Designing a nanobody against a bacterial sulfur carrier

The target is the bacterial sulfur carrier for synthesis of hydroxyethylthiazole phosphate.

Target sequence: MRQERDGMQVKLNGKLVKLDAVGTVAELLEQRNLRATLVAVEQNGTIVPRAEFDRRAIRDGDELEIVHFVGGG

Starting nanobody, numbered sequentially along the chain: QVQLQESGGGLVQAGGSLRLSCAASGRTFSIDAMGWFRQAPGKEREFVAAVLWRGGRTYNADSVKGRFTISRDNAKNTVSLQMNSLKPEDTAVYYCAAMEGGVIDPNGTAYWGQGTQVTVSS

Predicted starting complex, target first:
Amino acid sequence: MRQERDGMQVKLNGKLVKLDAVGTVAELLEQRNLRATLVAVEQNGTIVPRAEFDRRAIRDGDELEIVHFVGGG
Amino acid sequence: QVQLQESGGGLVQAGGSLRLSCAASGRTFSIDAMGWFRQAPGKEREFVAAVLWRGGRTYNADSVKGRFTISRDNAKNTVSLQMNSLKPEDTAVYYCAAMEGGVIDPNGTAYWGQGTQVTVSS
Repeated sequence: MRQERDGMQVKLNGKLVKLDAVGTVAELLEQRNLRATLVAVEQNGTIVPRAEFDRRAIRDGDELEIVHFVGGG
Repeated sequence: QVQLQESGGGLVQAGGSLRLSCAASGRTFSIDAMGWFRQAPGKEREFVAAVLWRGGRTYNADSVKGRFTISRDNAKNTVSLQMNSLKPEDTAVYYCAAMEGGVIDPNGTAYWGQGTQVTVSS
């Protein structure tokens, strides 16, 4: 069985994106090297409190907005 | 590249209001988002608010939800942060930021302003 769950699609900042091996908001942020204190995350129209990042599940078809200003350190 | 200039900081009584502005200049055609961060002495810089250029959607940190409103002037590459019901805990240096190349793109570029001090006295 292929890991078809690794082919999860979400709408990330308005674009369809395939996510691999990601179950929570915190895992997505770690995979992309984003610090939790420097981001805002909205899931399906609702801001995710920073305290919930490590337990907030991401599901196929989710609409996610992640705002982080990468670069320059 | 992109230059950011903040304005509007200052001293205000608790319960009061301030409006910060940030103007972007230079090669601004590729900006995808602008926002505000803040840093109190001895603390990490933290996200406050942002607006995405495409679609105009806005975001606020939970700690300022309902009190701060970010807005943009499309014609001027300017964002503003209306800060109402200010509390002493909002005291910090507020930094404007702009993002080129998408906010989760590891090859994107972020630009930062020099910061403007906001002090809320009790």

Every structure and outcome here is a computed prediction, untested by experiment.

We begin by changing the nanobody's Gly35 to Met, Arg57 to His and Tyr59 to Arg. Gly35 grazes the target's Phe69, Arg57 forms a salt bridge with its Glu42, and Tyr59 rests on its Glu42, Glu65 and Val67. The mutant ranks lower, with no reliable binding geometry. Histidine, shorter and mostly uncharged, may be a poor partner for Glu42.

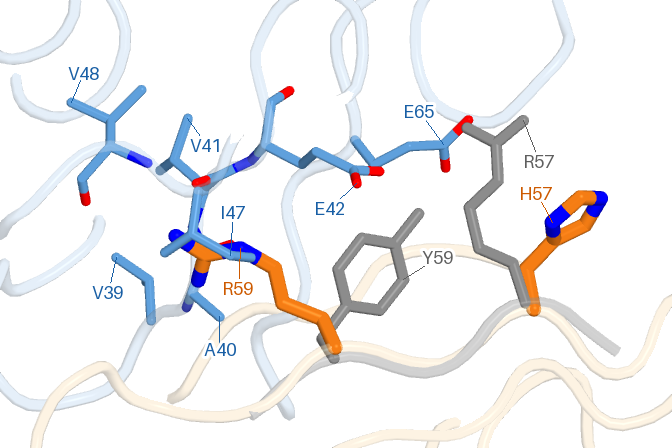
Tyr59 to Arg and Arg57 to His, overlaid on the parent pose near target Glu42 and Glu65, with old side chains gray, new ones orange and target residues blue. The close-ups each come from a single predicted structure, whose polar contacts are dashed; only those that persist from model to model count as bonds in the text.

Next come Arg57 to Thr, Met99 to Leu and Ala110 to Met. Arg57 supplies that salt bridge, Met99 and Ala110 lie against the target's Phe69, and Ala110 also shares a backbone hydrogen bond with its Val70. The calculation disfavors this mutant and cannot place it reliably. Lost charge pairing or crowding around Phe69 could be responsible.

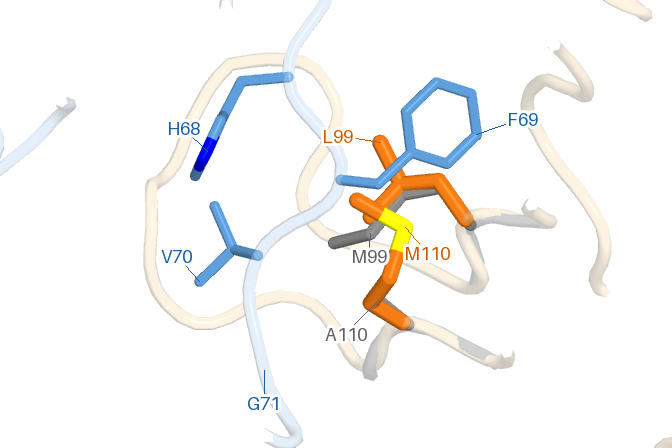
Ala110 to Met and Met99 to Leu, overlaid on the parent pose near target Phe69 and Val70.

Now consider Val103 to Tyr and Gly108 to Val in CDR3. Val103 brushes the target's Asn13 and Ile66 through His68, and Gly108 skims its Val70 and Gly71. The pair is predicted to be deleterious. No dependable complex emerges, perhaps because valine restricts a loop that needs glycine's flexibility.

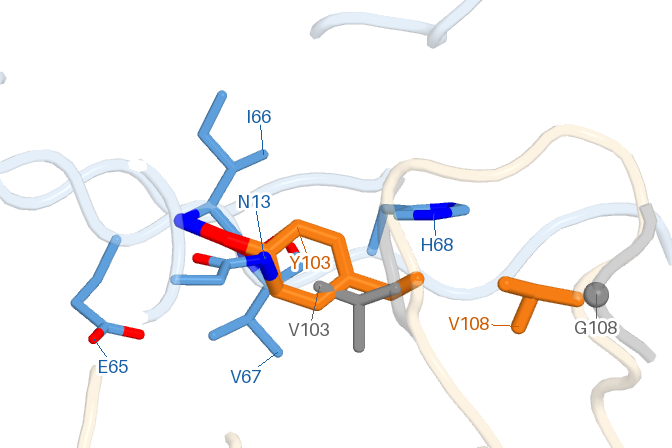
Val103 to Tyr and Gly108 to Val near target Asn13, Val67 and His68.

Another mutant combines Ala33 to Val, Ala97 to Met and Ile104 to Tyr. Both alanines touch the target's Phe69, while Ile104 nestles among its Leu12, Arg32 and Ile66. By the model, binding is less likely, and the pose is uncertain. All three side chains grow, possibly beyond the available space.

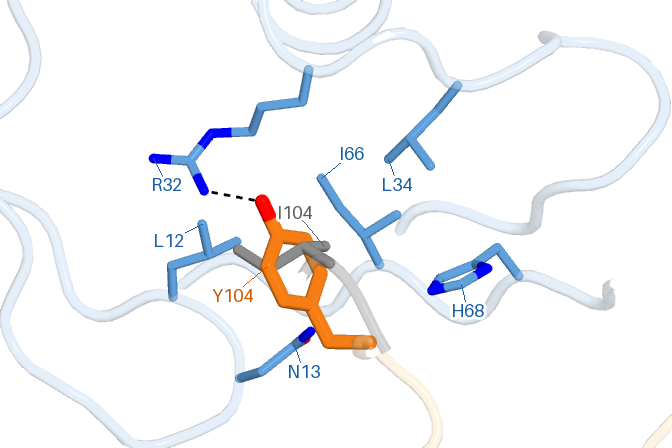
Ile104 to Tyr among target Leu12, Arg32 and Ile66.

We turn to Met99 to Phe, Asp105 to Ile and Ala110 to Arg. Met99 and Ala110 contact the target's Phe69, whereas Asp105 has no consistent partner. This mutant is inferior by the score and has no trustworthy pose. A rigid ring and a long, charged chain may fit badly beside Phe69.

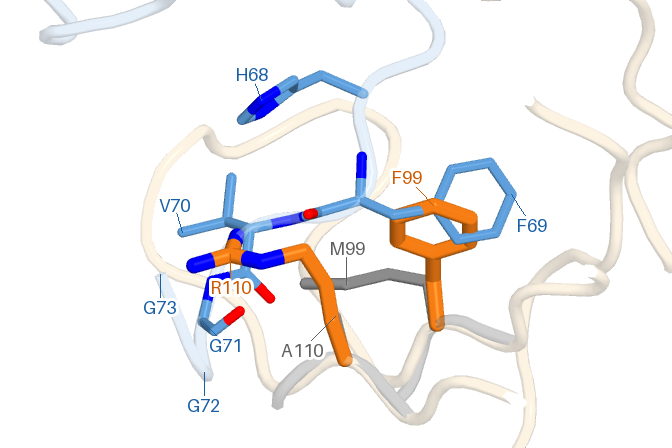
Ala110 to Arg and Met99 to Phe, overlaid on the parent pose near target Phe69 and Val70.

Take Ala33 to Trp, Tyr59 to Arg and Val103 to Tyr. The original residues meet, respectively, the target's Phe69, its acidic patch at Glu42 and Glu65, and the fringe of its Asn13. The mutant ranks lower, again without a credible placement. Tryptophan may be too bulky for alanine's spot.

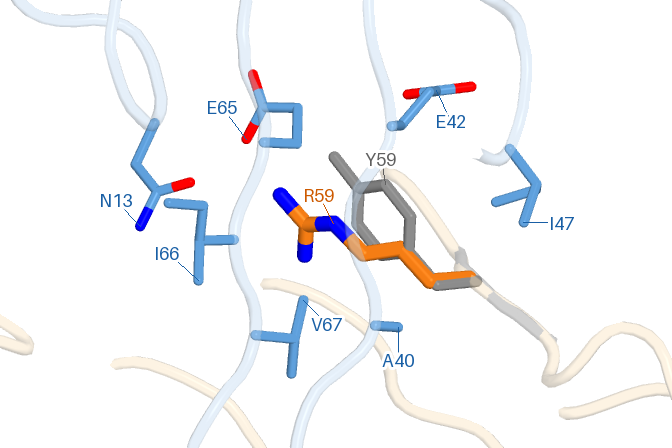
Tyr59 to Arg, overlaid on the parent pose near target Glu42, Ile47 and Glu65.

Then we have Ala33 to Leu, Gly35 to Val and Thr109 to Val. Ala33 leans on the target's Phe69, Gly35 just reaches it, and Thr109 grazes target Val70. The set is predicted to be deleterious, and its arrangement is unresolved. Added bulk might fill the hollow that receives Phe69.

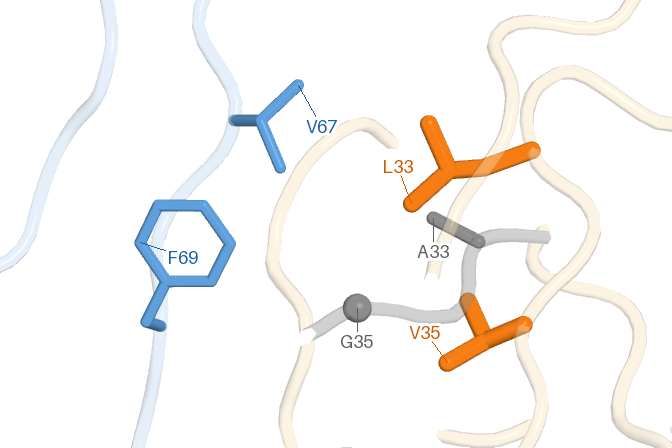
Ala33 to Leu and Gly35 to Val near target Val67 and Phe69.

Our next mutant carries Leu52 to Arg, Val103 to Tyr and Pro106 to Asp. Leu52, in CDR2, only skims the target's Glu65 and Val67, Val103 brushes its Asn13, and Pro106 makes no lasting contact. The calculation favors this mutant, which becomes the parent sequence. Arg52 forms a salt bridge with target Glu65, Tyr103 rests on target Asn13, and Asp106 remains free. Elsewhere, Asp105 pairs with target Arg32, while Ala110 lets go of target Val70. Better charge pairing plausibly explains the gain, and tyrosine at 103 evidently can be tolerated.

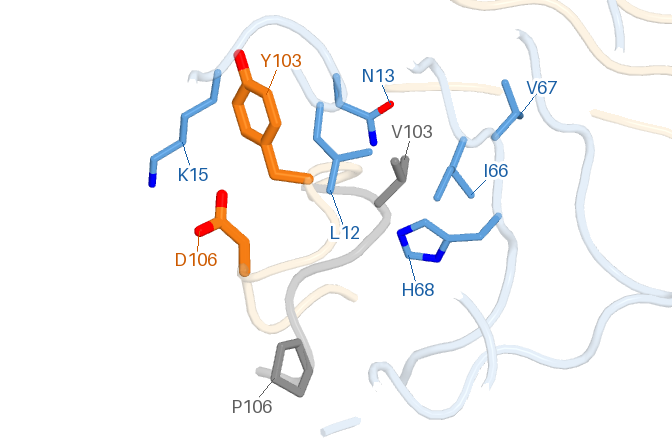
Val103 to Tyr and Pro106 to Asp near target Asn13, Lys15 and His68.

On this background come Ala33 to Thr and Asn107 to Asp. Ala33 touches the target's Phe69, and Asn107 has no regular partner. The mutant ranks higher, and both mutations are carried forward. Thr33 keeps the Phe69 contact, Asp107 grazes target Gly72, and Met99 now reaches target Val70. These small shifts do not clearly explain the improvement.

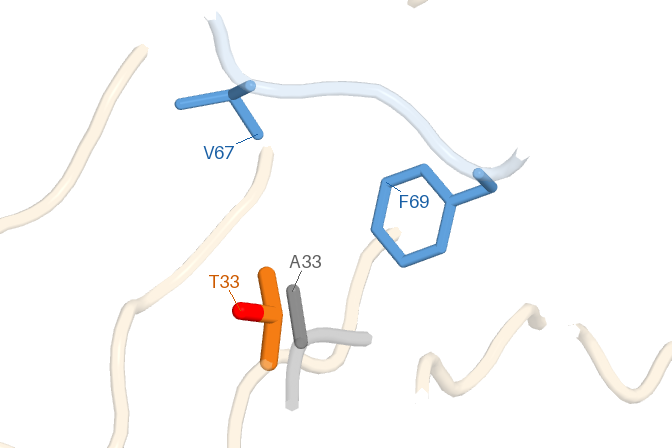
Ala33 to Thr beside target Val67 and Phe69.

Now we change Gly102 to Asn, Tyr103 to Gln and Asp105 to Gly. The Gly102 backbone hydrogen-bonds to the target's His68, Tyr103 by now only brushes its Asn13 and His68, and Asp105 pairs with its Arg32. The mutant is superior by the score and takes over as the parent sequence. The Asn102 backbone bonds to both target Asn13 and His68, and Gln103 bonds to the Asn13 backbone while lying against target Lys15. Ile104 adds contacts with target Leu34 and His68. A better-seated loop seems to outweigh the lost salt bridge.

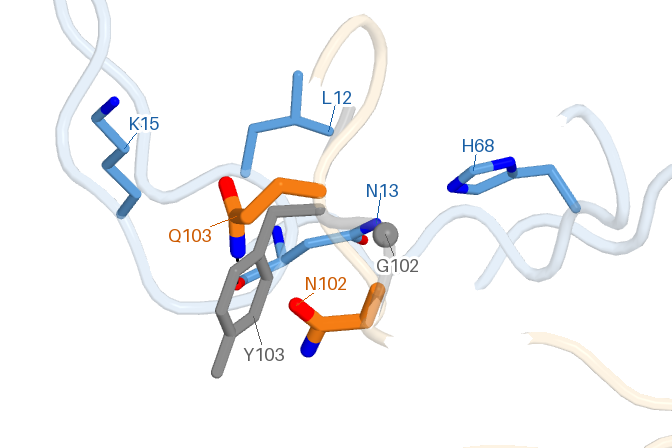
Tyr103 to Gln and Gly102 to Asn near target Asn13, Lys15 and His68.

Consider next Thr33 to Val, Ala98 to Ile and Gly108 to Asp. Thr33 sits against the target's Phe69, Ala98 grazes it, and Gly108 now shares a backbone hydrogen bond with target Gly72. The model finds this mutant much less likely to bind. Val33 adds a contact with target Val67, and Asp108 bonds to target His68 instead of Gly72. Arg52, Asn102 and Gln103 each lose a hydrogen bond, suggesting that the loops are displaced.

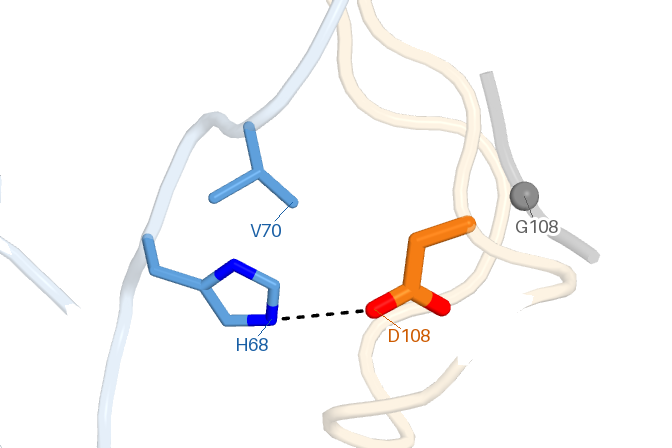
Gly108 to Asp near target His68 and Val70.

Here are Met99 to Lys, Gly101 to Asn and Gly108 to Thr. Met99 covers the target's Phe69 and Val70, Gly101 has no stable contact, and Gly108 bonds to target Gly72. The mutant ranks far lower. Lys99 bonds to the target's Val70 backbone, Asn101 finds no partner, and Thr108 loses the Gly72 bond. Placing a charge against hydrophobic residues is probably costly.

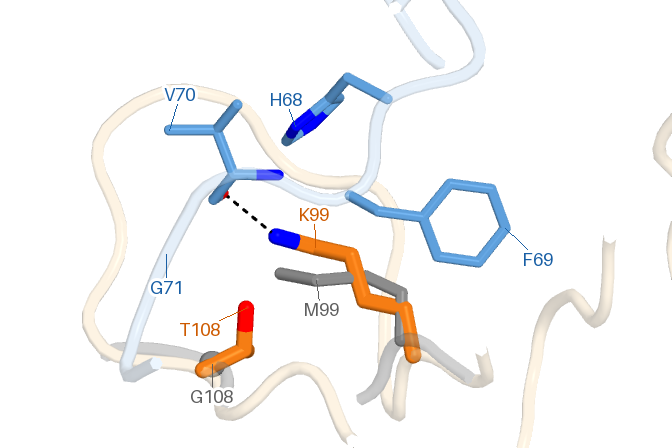
Met99 to Lys and Gly108 to Thr near target His68 through Gly71.

Met99 to Lys and Gly108 to Thr return, this time with Ala50 to Gly. Like Met99, Ala50 touches the target's Phe69, while Gly108 holds its Gly72. The combination is disfavored by the calculation. Gly50 loses its contact, although Lys99 still meets Phe69 and Thr108 keeps the Gly72 bond. Preserving that bond is apparently not enough.

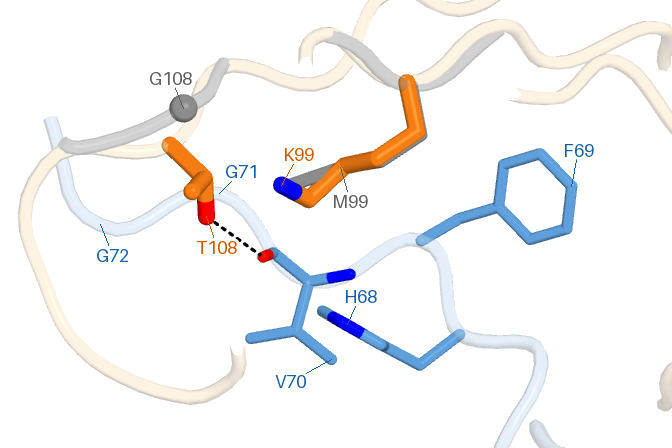
Met99 to Lys and Gly108 to Thr near target Phe69, Val70 and Gly72.

We now pair Asn102 to Pro with Gly108 to Thr. These positions make backbone hydrogen bonds, 102 with the target's Asn13 and His68, and 108 with its Gly72. The pair is predicted to be strongly deleterious. Only the Asn13 bond survives, though Gln103 picks up His68. Proline lacks an amide hydrogen, and both mutations may stiffen the loop.

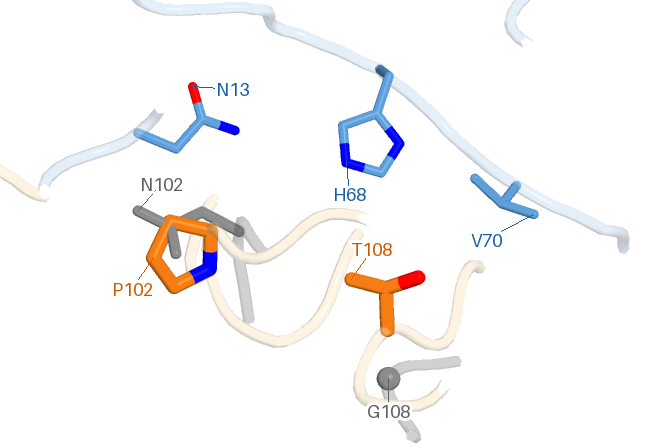
Gly108 to Thr and Asn102 to Pro near target Asn13, His68 and Val70.

Another pairing joins Met99 to Lys with Asn102 to Pro. Met99 lies on the target's Phe69 and Val70, and Asn102 links its Asn13 and His68. This mutant is far inferior by the score. Lys99 bonds to the target's Val70 backbone, but Pro102 disengages, and Gln103 and Ile104 shed contacts. Even with Gly108 intact, the loop seems to loosen.

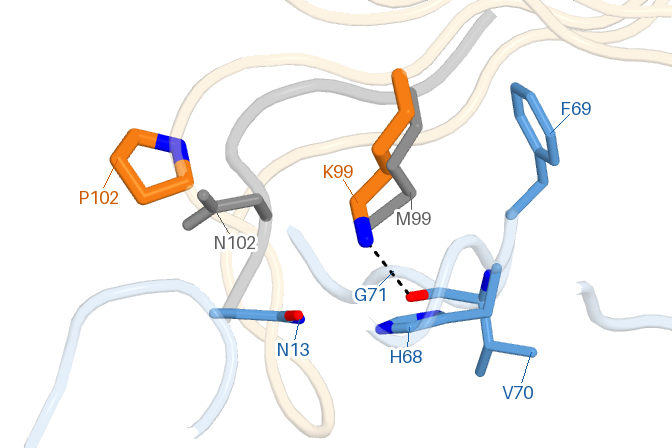
Met99 to Lys and Asn102 to Pro near target Asn13, His68 and Phe69.

Now take Tyr59 to Lys and Met99 to His. Tyr59 spans the target's Ala40, Ile47 and Val67 and hydrogen-bonds to its Glu42, while Met99 covers its Phe69 and Val70. By the model, binding becomes much less likely. Lys59 forms salt bridges with target Glu42 and Glu65, but His99 loses Val70, and the framework's Glu44 and Phe47 lose their bonds to target Arg35 and Thr37. The new charge pairs apparently cannot make up for the disturbed fit.

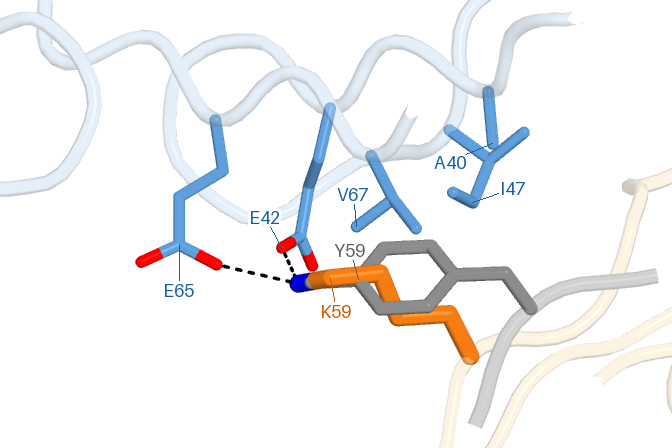
Tyr59 to Lys near target Glu42, Ile47, Glu65 and Val67.

Another mutant brings Thr33 to Pro, Asp107 to Glu and Gly108 to Asn. Thr33 touches the target's Phe69, Asp107 skims its Gly72 and Gly73, and Gly108 bonds to its Gly72. The mutant ranks far lower. All three positions keep those contacts, yet Arg52 loses its bond to the target's Ile66 backbone and Asn102 its bond to target His68. Altered loop shapes may be the cause.

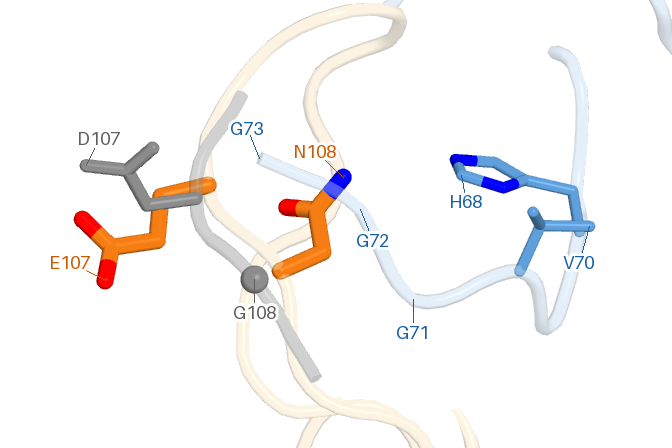
Gly108 to Asn and Asp107 to Glu near target His68 and Val70 through Gly73.

The best design is therefore the parent sequence carrying Ala33 to Thr, Leu52 to Arg, Gly102 to Asn, Val103 to Gln, Asp105 to Gly, Pro106 to Asp and Asn107 to Asp. It ranks far above the start, with a confidently predicted interface.

Final sequence: QVQLQESGGGLVQAGGSLRLSCAASGRTFSIDTMGWFRQAPGKEREFVAAVRWRGGRTYNADSVKGRFTISRDNAKNTVSLQMNSLKPEDTAVYYCAAMEGNQIGDDGTAYWGQGTQVTVSS

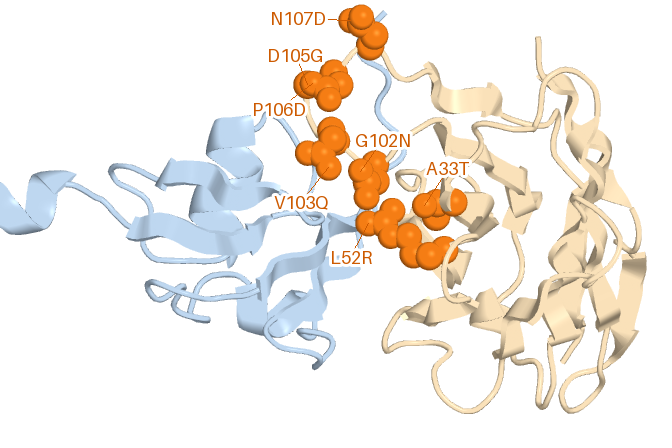
The final complex, with the target pale blue, the nanobody pale orange and the changed side chains as orange spheres.

So what does this target want? Mutations always came in groups, so each preference is an inference. The predictions favor a snug cradle for the target's Phe69, built from the nanobody's small Thr33, Ala50, Ala97 and Ala110, aromatic Phe37 and flexible, nonpolar Met99. They favor arginines at nanobody positions 52 and 57 facing target Glu65 and Glu42, with the Tyr59 ring alongside. In the framework, Phe47 lies over target Leu38 through Ala40, and Glu44 pairs with target Arg35.

In CDR3, the predictions favor polar Asn102 and Gln103 near target Asn13, aliphatic Ile104 against target Leu12, Leu34 and Ile66, and glycine at 108 beside target Gly72. They disfavor mutants that put bulk or charge around target Phe69, proline at nanobody position 102, a basic residue at 59 or any of the side chains tried at 108.